# Minibinder interface with a RiboL-PSP-HEPN domain-containing protein

The target was a RiboL-PSP-HEPN domain-containing protein from Candidatus Berkelbacteria.

Target sequence: MQNHNLKSKNNQTLEAKIITAIGKTIWGVITLPFRKKKSGEIVERWKEVQELMAKDDVHAWTMAIIKADNILDSVLKKRVSGETTGERLKNMQGKITRDAMQSAWDAHKARNQIAHGESDISKSQAQDAIANFRKVLNEMGELQHE

Starting binder: DLEEMERAARAGLLTGEEYQLYEIMRYKQEYEQRAADGSTSPEDREKYRRRIRRLRRIIPSLKEFIAR

All structures and binding effects described here were inferred by computation, not observed in experiments.

## The target's Gly117 loop and its neighbours

The first trial was Gly12Val/Glu18Leu/Arg54His. Binder Gly12 and Glu18 made little or no contact, while Arg54 hydrogen-bonded to the backbone of target Gly117 and Glu118 and formed a salt bridge with Asp120. The predicted effect was negative relative to the incumbent, the best design so far. The pose shifted, and His54 only rested against target Gly117 and Ser119. Histidine is shorter than arginine and mostly uncharged, which probably cost the polar contacts.

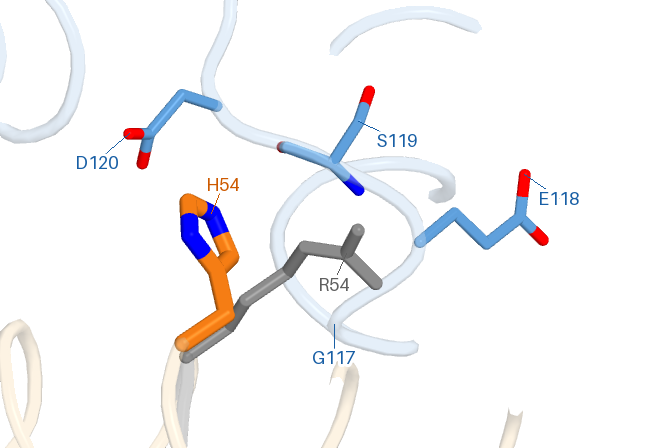
Arg54His beside target Gly117 to Asp120, with the old side chain in gray, the new one in orange and target residues in blue. Dashes in these pictures mark polar contacts in a single prediction; the text goes by what most predictions agree on, which may be fewer bonds.

Next came Leu13His/Tyr27Glu/Leu62Ile. Binder Leu13 had no lasting contact, Tyr27 lay against target His116 and hydrogen-bonded to it, and Leu62 touched target Met63. The predicted effect was neutral, so the incumbent stayed. In a shifted pose, Glu27 met target Ala115, Ile62 met Ile66, and binder Tyr31 lost His116. New contacts, including a hydrogen bond from binder Gln20 to target Arg111, may have compensated.

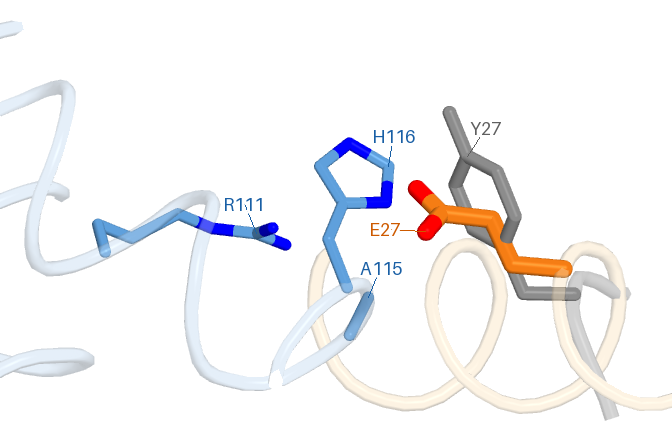
Tyr27Glu with target Arg111, Ala115 and His116.

Asp1Glu/Glu17Ile/Arg54Val changed the binder's free N-terminal residue, its salt bridge to target Lys67, and the arginine holding the loop. This had a strongly negative predicted effect. The binder moved, leaving Ile17 against target Asn70 and Val54 touching only Gly117. Valine has no side-chain hydrogen-bond donor, making position 54 a likely cause, although both salt bridges disappeared together.

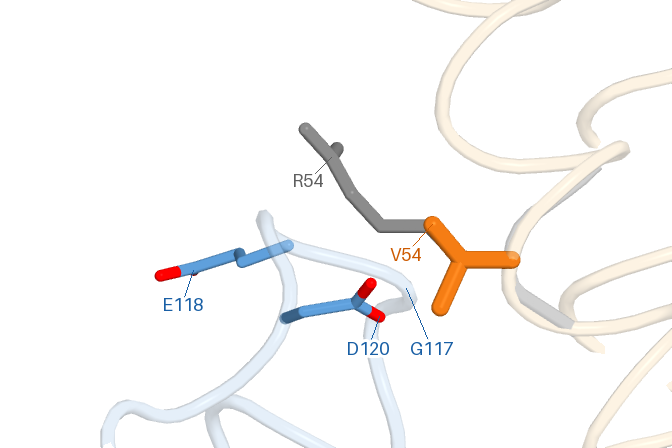
Arg54Val near target Gly117, Glu118 and Asp120, with the old binder overlaid on the new pose.

## Around target Ala115 and His116

In Tyr27Asn/Tyr31Asp/Leu62Phe, both binder tyrosines had been packing against and hydrogen-bonding to target His116, and Leu62 had been touching Met63. The predicted effect was roughly nil, and the substitutions were not kept. With the pose altered, Asn27 hydrogen-bonded to target His116 and the Ala115 backbone, Asp31 only grazed His116, and Phe62 spanned Met63 and Ile66. A small amide apparently could stand in for a ring here.

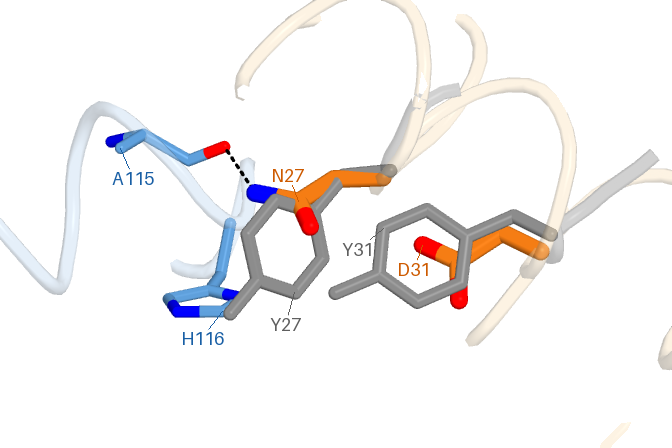
Tyr27Asn/Tyr31Asp beside target Ala115 and His116.

Glu17Trp/Tyr27Leu/Arg51Ser replaced the binder residues contacting target Lys67, His116 and the Gly117–Glu118 pair, respectively. The predicted effect was severely negative. No reliable binding arrangement emerged, so there were no new contacts to explain the result. Tryptophan's bulk or leucine's inability to hydrogen-bond through its side chain might have contributed.

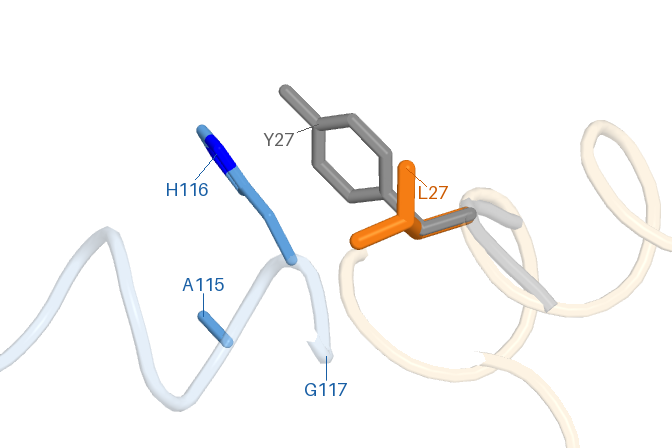
Tyr27Leu near target Ala115, His116 and Gly117, with the variant superimposed on the earlier pose.

The following trial was Ile24Leu/Tyr27Arg/Lys47Arg. Binder Ile24 had rested on target Ala115 and Tyr27 on His116, while Lys47 had no stable partner. Against the incumbent, the predicted effect was negative. Leu24 reached target Ile114 as well as Ala115, and Arg47 gained a salt bridge to Glu118. However, the pose changed, Arg27 made no hydrogen bond to His116, and binder Tyr31 moved from His116 to the Ala115 backbone. That rearrangement may have outweighed the added charge pair.

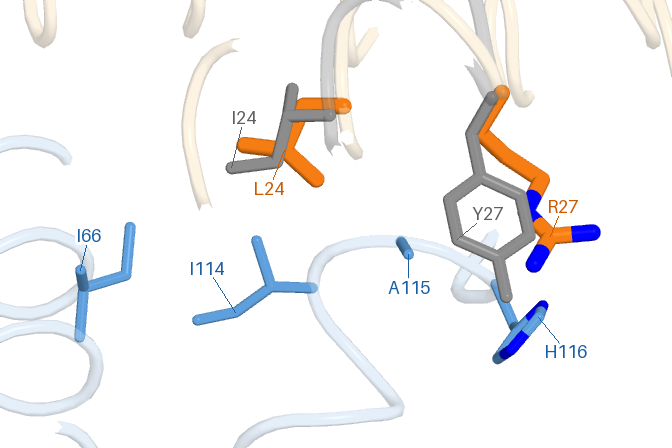
Ile24Leu/Tyr27Arg with target Ile66, Ile114, Ala115 and His116.

Glu18Arg/Tyr19Trp/Ile24Gly altered two binder residues with little or no target contact, along with the isoleucine on target Ala115. A large negative effect was predicted. Arg18 and Trp19 found no lasting partners, and Gly24 scarcely reached Ala115 in the shifted complex. Glycine removes a nonpolar side chain and tends to destabilize helices, and either could account for the decline.

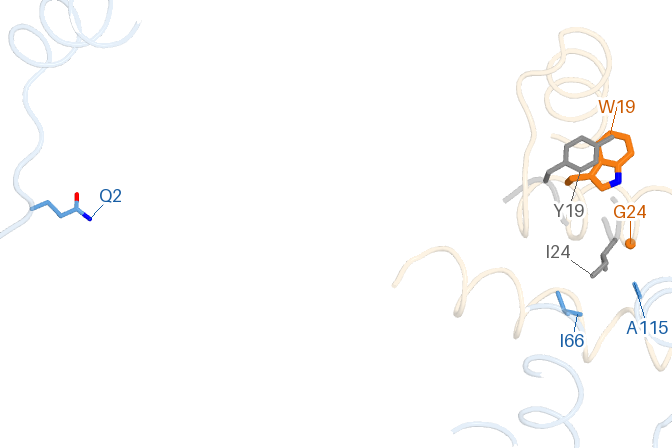
Ile24Gly and Tyr19Trp with target Gln2, Ile66 and Ala115.

## The target helix from His59 to Asn70

Before Asp1Glu/Thr15Ser/Glu17Leu, binder Asp1 was free, Thr15 brushed target Ile30, and Glu17 paired with target Lys67. The predicted effect was positive, and this design became the incumbent. Glu1 and Ser15 made no persistent contacts, while Leu17 packed against target Asn70. As the pose adjusted, binder Gln20 gained a hydrogen bond to target Arg111 and binder Phe65 reached Met63.

Exposed salt bridges often contribute little because water competes for both charges, so a moderately sized nonpolar residue may have fitted better. Ile17 had made the same Asn70 contact, but in a design that also lacked Arg54.

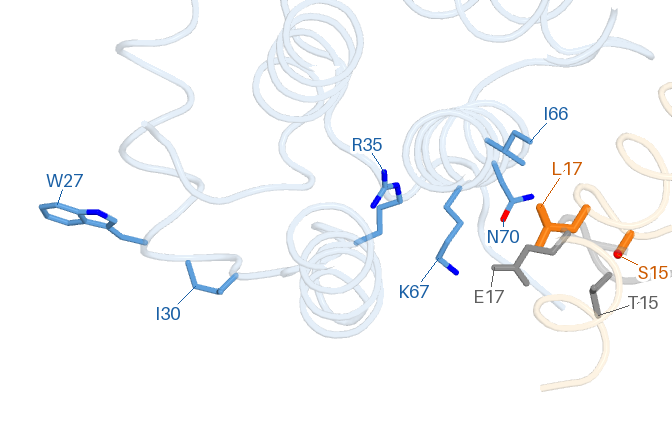
Glu17Leu and Thr15Ser with target residues including Ile30, Ile66, Lys67 and Asn70.

Glu23Gln/Leu55Ala/Ile58Asn was made on this new incumbent. Binder Glu23 had formed a salt bridge with target Arg111, Leu55 had covered His116 and Gly117, and Ile58 had sat on Thr62. The predicted effect proved strongly negative. Gln23 kept only a hydrogen bond to Arg111, Ala55 lost contact, and Asn58 lay against target Met63. Losing a charge pair and thinning the nonpolar face of the binder's third helix were both plausible causes.

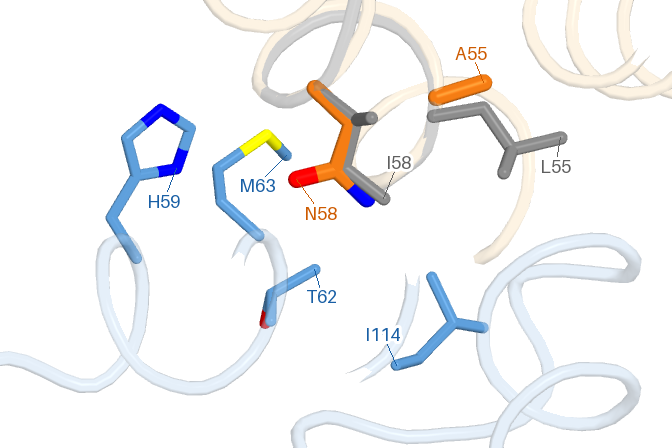
Ile58Asn and Leu55Ala near target His59, Thr62, Met63 and Ile114, with the old binder placed on the new pose.

Tyr27Thr/Ser61Ile/Phe65Asp followed. Binder Tyr27 had engaged target His116, Ser61 had hydrogen-bonded to His59 and touched Met63, and Phe65 had lain across Met63 and Lys67. Together they had a negative predicted effect. Thr27 only skimmed target Ala115, and Ile61 kept its neighbours without the hydrogen bond. Asp65 formed a salt bridge with Lys67 but sat near target Glu48, where repulsion may have offset the gain.

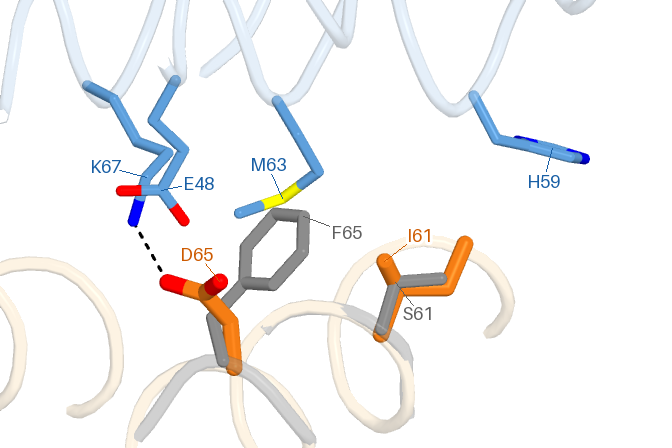
Phe65Asp and Ser61Ile with target Glu48, His59, Met63 and Lys67, the old binder overlaid on the new pose.

## From target Arg111 to Asp120

Gln20His/Arg54Lys/Leu55Phe changed the binder's hydrogen bond to target Arg111, its link to Gly117 and Asp120, and its packing on His116 and Gly117. The effect was predicted to be strongly negative. Yet His20 hydrogen-bonded to target Asp69 and Arg111, Lys54 kept the Asp120 salt bridge and bonded to the loop backbone, and Phe55 added Ala115. These contacts did not explain the result, though lysine lacked arginine's packing along the loop.

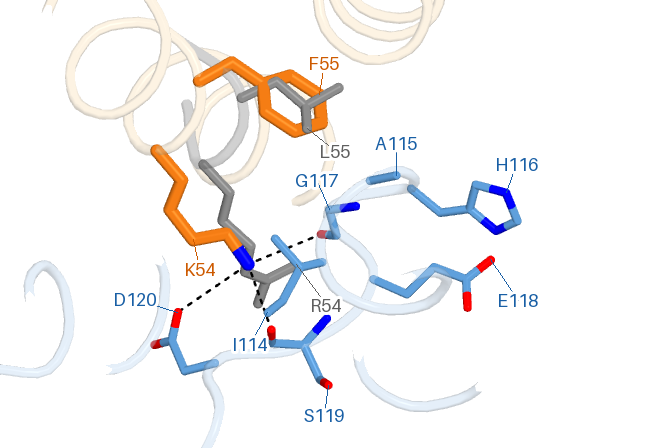
Arg54Lys/Leu55Phe along target Ile114 to Asp120.

In Glu23Ala/Tyr31Trp/Ser61Lys, the outgoing binder residues had held target Arg111 by a salt bridge, and the His116 backbone and His59 by hydrogen bonds. Here the predicted effect was heavily negative. Ala23 hardly reached Arg111, Lys61 merely leaned on His59, and Trp31 bonded to the Ala115 backbone instead. The pose moved, and binder Ile24 lost target Ala115. Removal of the charge at position 23, shared with Glu23Gln, was one possible cause.

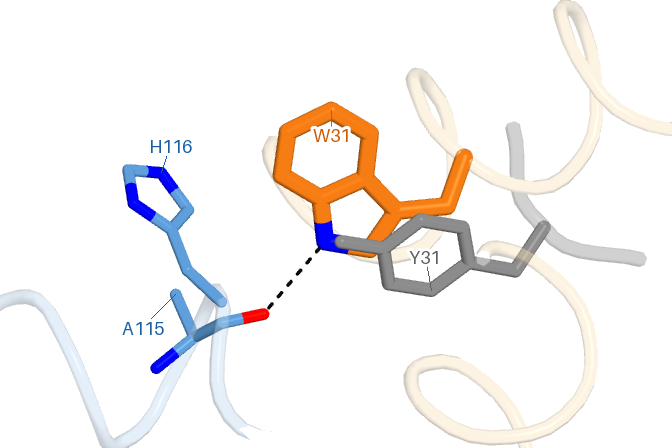
Tyr31Trp beside target Ala115 and His116.

Pro42Glu/Arg54Asn/Leu62Phe involved a binder proline without target contact, the arginine on the loop, and the leucine on target Met63. The predicted effect was negative by a wide margin. Asn54 still bonded to the target Gly117 backbone but lost Ser119 and Asp120. In the shifted pose, binder Arg57 took over Asp120 and Arg51 paired with Glu118, apparently without making up the loss. Phe62 had appeared in a neutral trial, which pointed suspicion toward position 54.

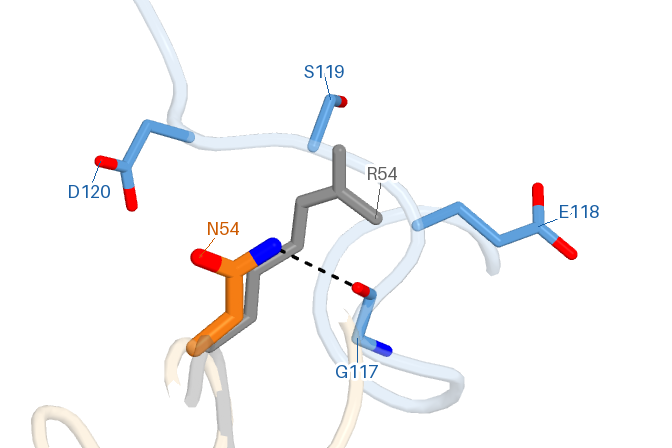
Arg54Asn near target Gly117 to Asp120, with the old binder superimposed on the new pose.

## The target's Ala115–Gly117 backbone and the Met63 patch

Arg10Lys/Tyr27Asn/Tyr31Asp combined a change at a noncontacting binder position with replacement of both tyrosines on target His116. The predicted effect was essentially neutral, leaving the incumbent in place. Asn27 again bonded to His116 and the Ala115 backbone, while Asp31 made only glancing contact. The repeat suggested that these rings were dispensable.

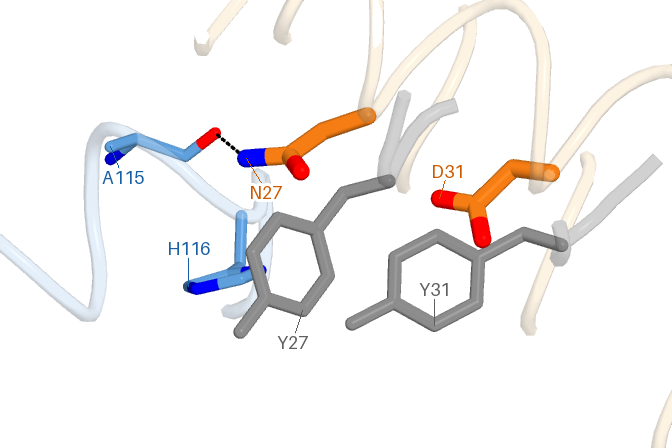
Tyr27Asn/Tyr31Asp next to target Ala115 and His116.

Tyr27Asn/Tyr31His/Arg51Gly replaced the same tyrosines and a binder arginine resting on target Gly117. A positive effect was predicted, and the variant became the incumbent. Asn27 bonded to the target Ala115 backbone, and His31 preserved the bond to the His116 backbone that Asp31 had lacked. Gly51 made almost no contact, and binder Arg54 regained a hydrogen bond to the target Glu118 backbone that had been lost in the previous incumbent. Smaller side chains may have let the loop seat more closely, but no substitution was tested alone.

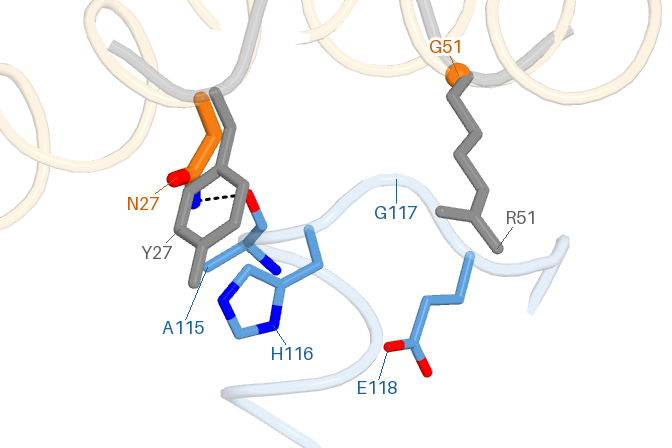
Tyr27Asn and Arg51Gly with target Ala115 to Glu118.

Asn27Lys/Arg54Leu/Phe65Tyr altered the binder's contacts with the target Ala115 backbone, the Gly117 loop, and Met63 and Lys67. Its predicted effect was sharply negative. The variant could not be placed on the target with confidence, leaving no contacts to interpret. Leucine's inability to supply Arg54's polar bonds was a reasonable suspect.

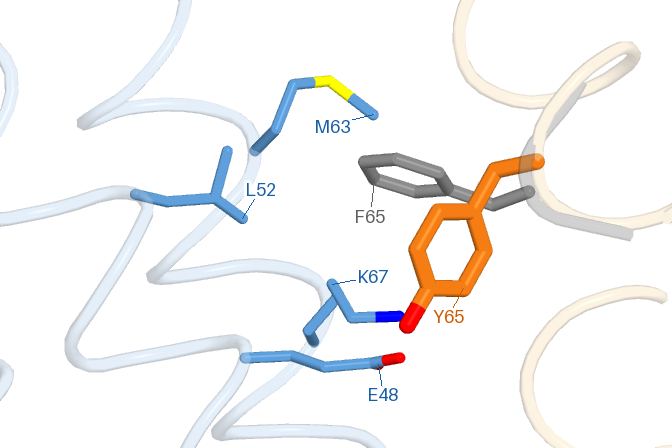
Phe65Tyr near target Glu48, Leu52, Met63 and Lys67, with the variant overlaid on the earlier pose.

## The interface as a whole

The best design carried Asp1Glu/Thr15Ser/Glu17Leu/Tyr27Asn/Tyr31His/Arg51Gly. It was predicted to improve on the start, and its interface was modelled with confidence.

Final binder: ELEEMERAARAGLLSGLEYQLYEIMRNKQEHEQRAADGSTSPEDREKYRRGIRRLRRIIPSLKEFIAR

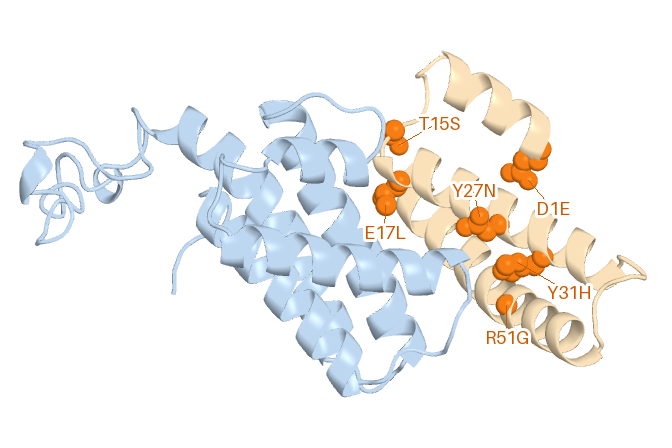
The final complex, with the target in pale blue, the binder in pale orange and the side chains that differ from the start as orange spheres.

The predictions most consistently favored arginine at binder position 54, bonding to the target's Gly117–Glu118 backbone and pairing with Asp120. Every design replacing it fared worse, even with lysine, although all carried other substitutions. They also favored glutamate at 23 opposite target Arg111, and compact polar residues, Asn27 and His31, facing the Ala115–His116 backbone.

Nonpolar binder residues supplied much of the remaining modelled fit: Leu17 on target Asn70, Ile24 on Ala115, Leu55 along Ala115 to Gly117, Ile58 on Thr62, and Leu62 and Phe65 on Met63. Binder Gln20 and Ser61 added hydrogen bonds to the target's Ile66 backbone and His59.

The predictions argued against removing the charge at binder position 23, stripping the side chains at 24 or 55, making 58 polar, or placing an acid at 65 near target Glu48, though each was seen only in combination. Extra salt bridges did not by themselves signal a better design, and mattered less in the predictions than keeping the loop contacts and nonpolar packing together.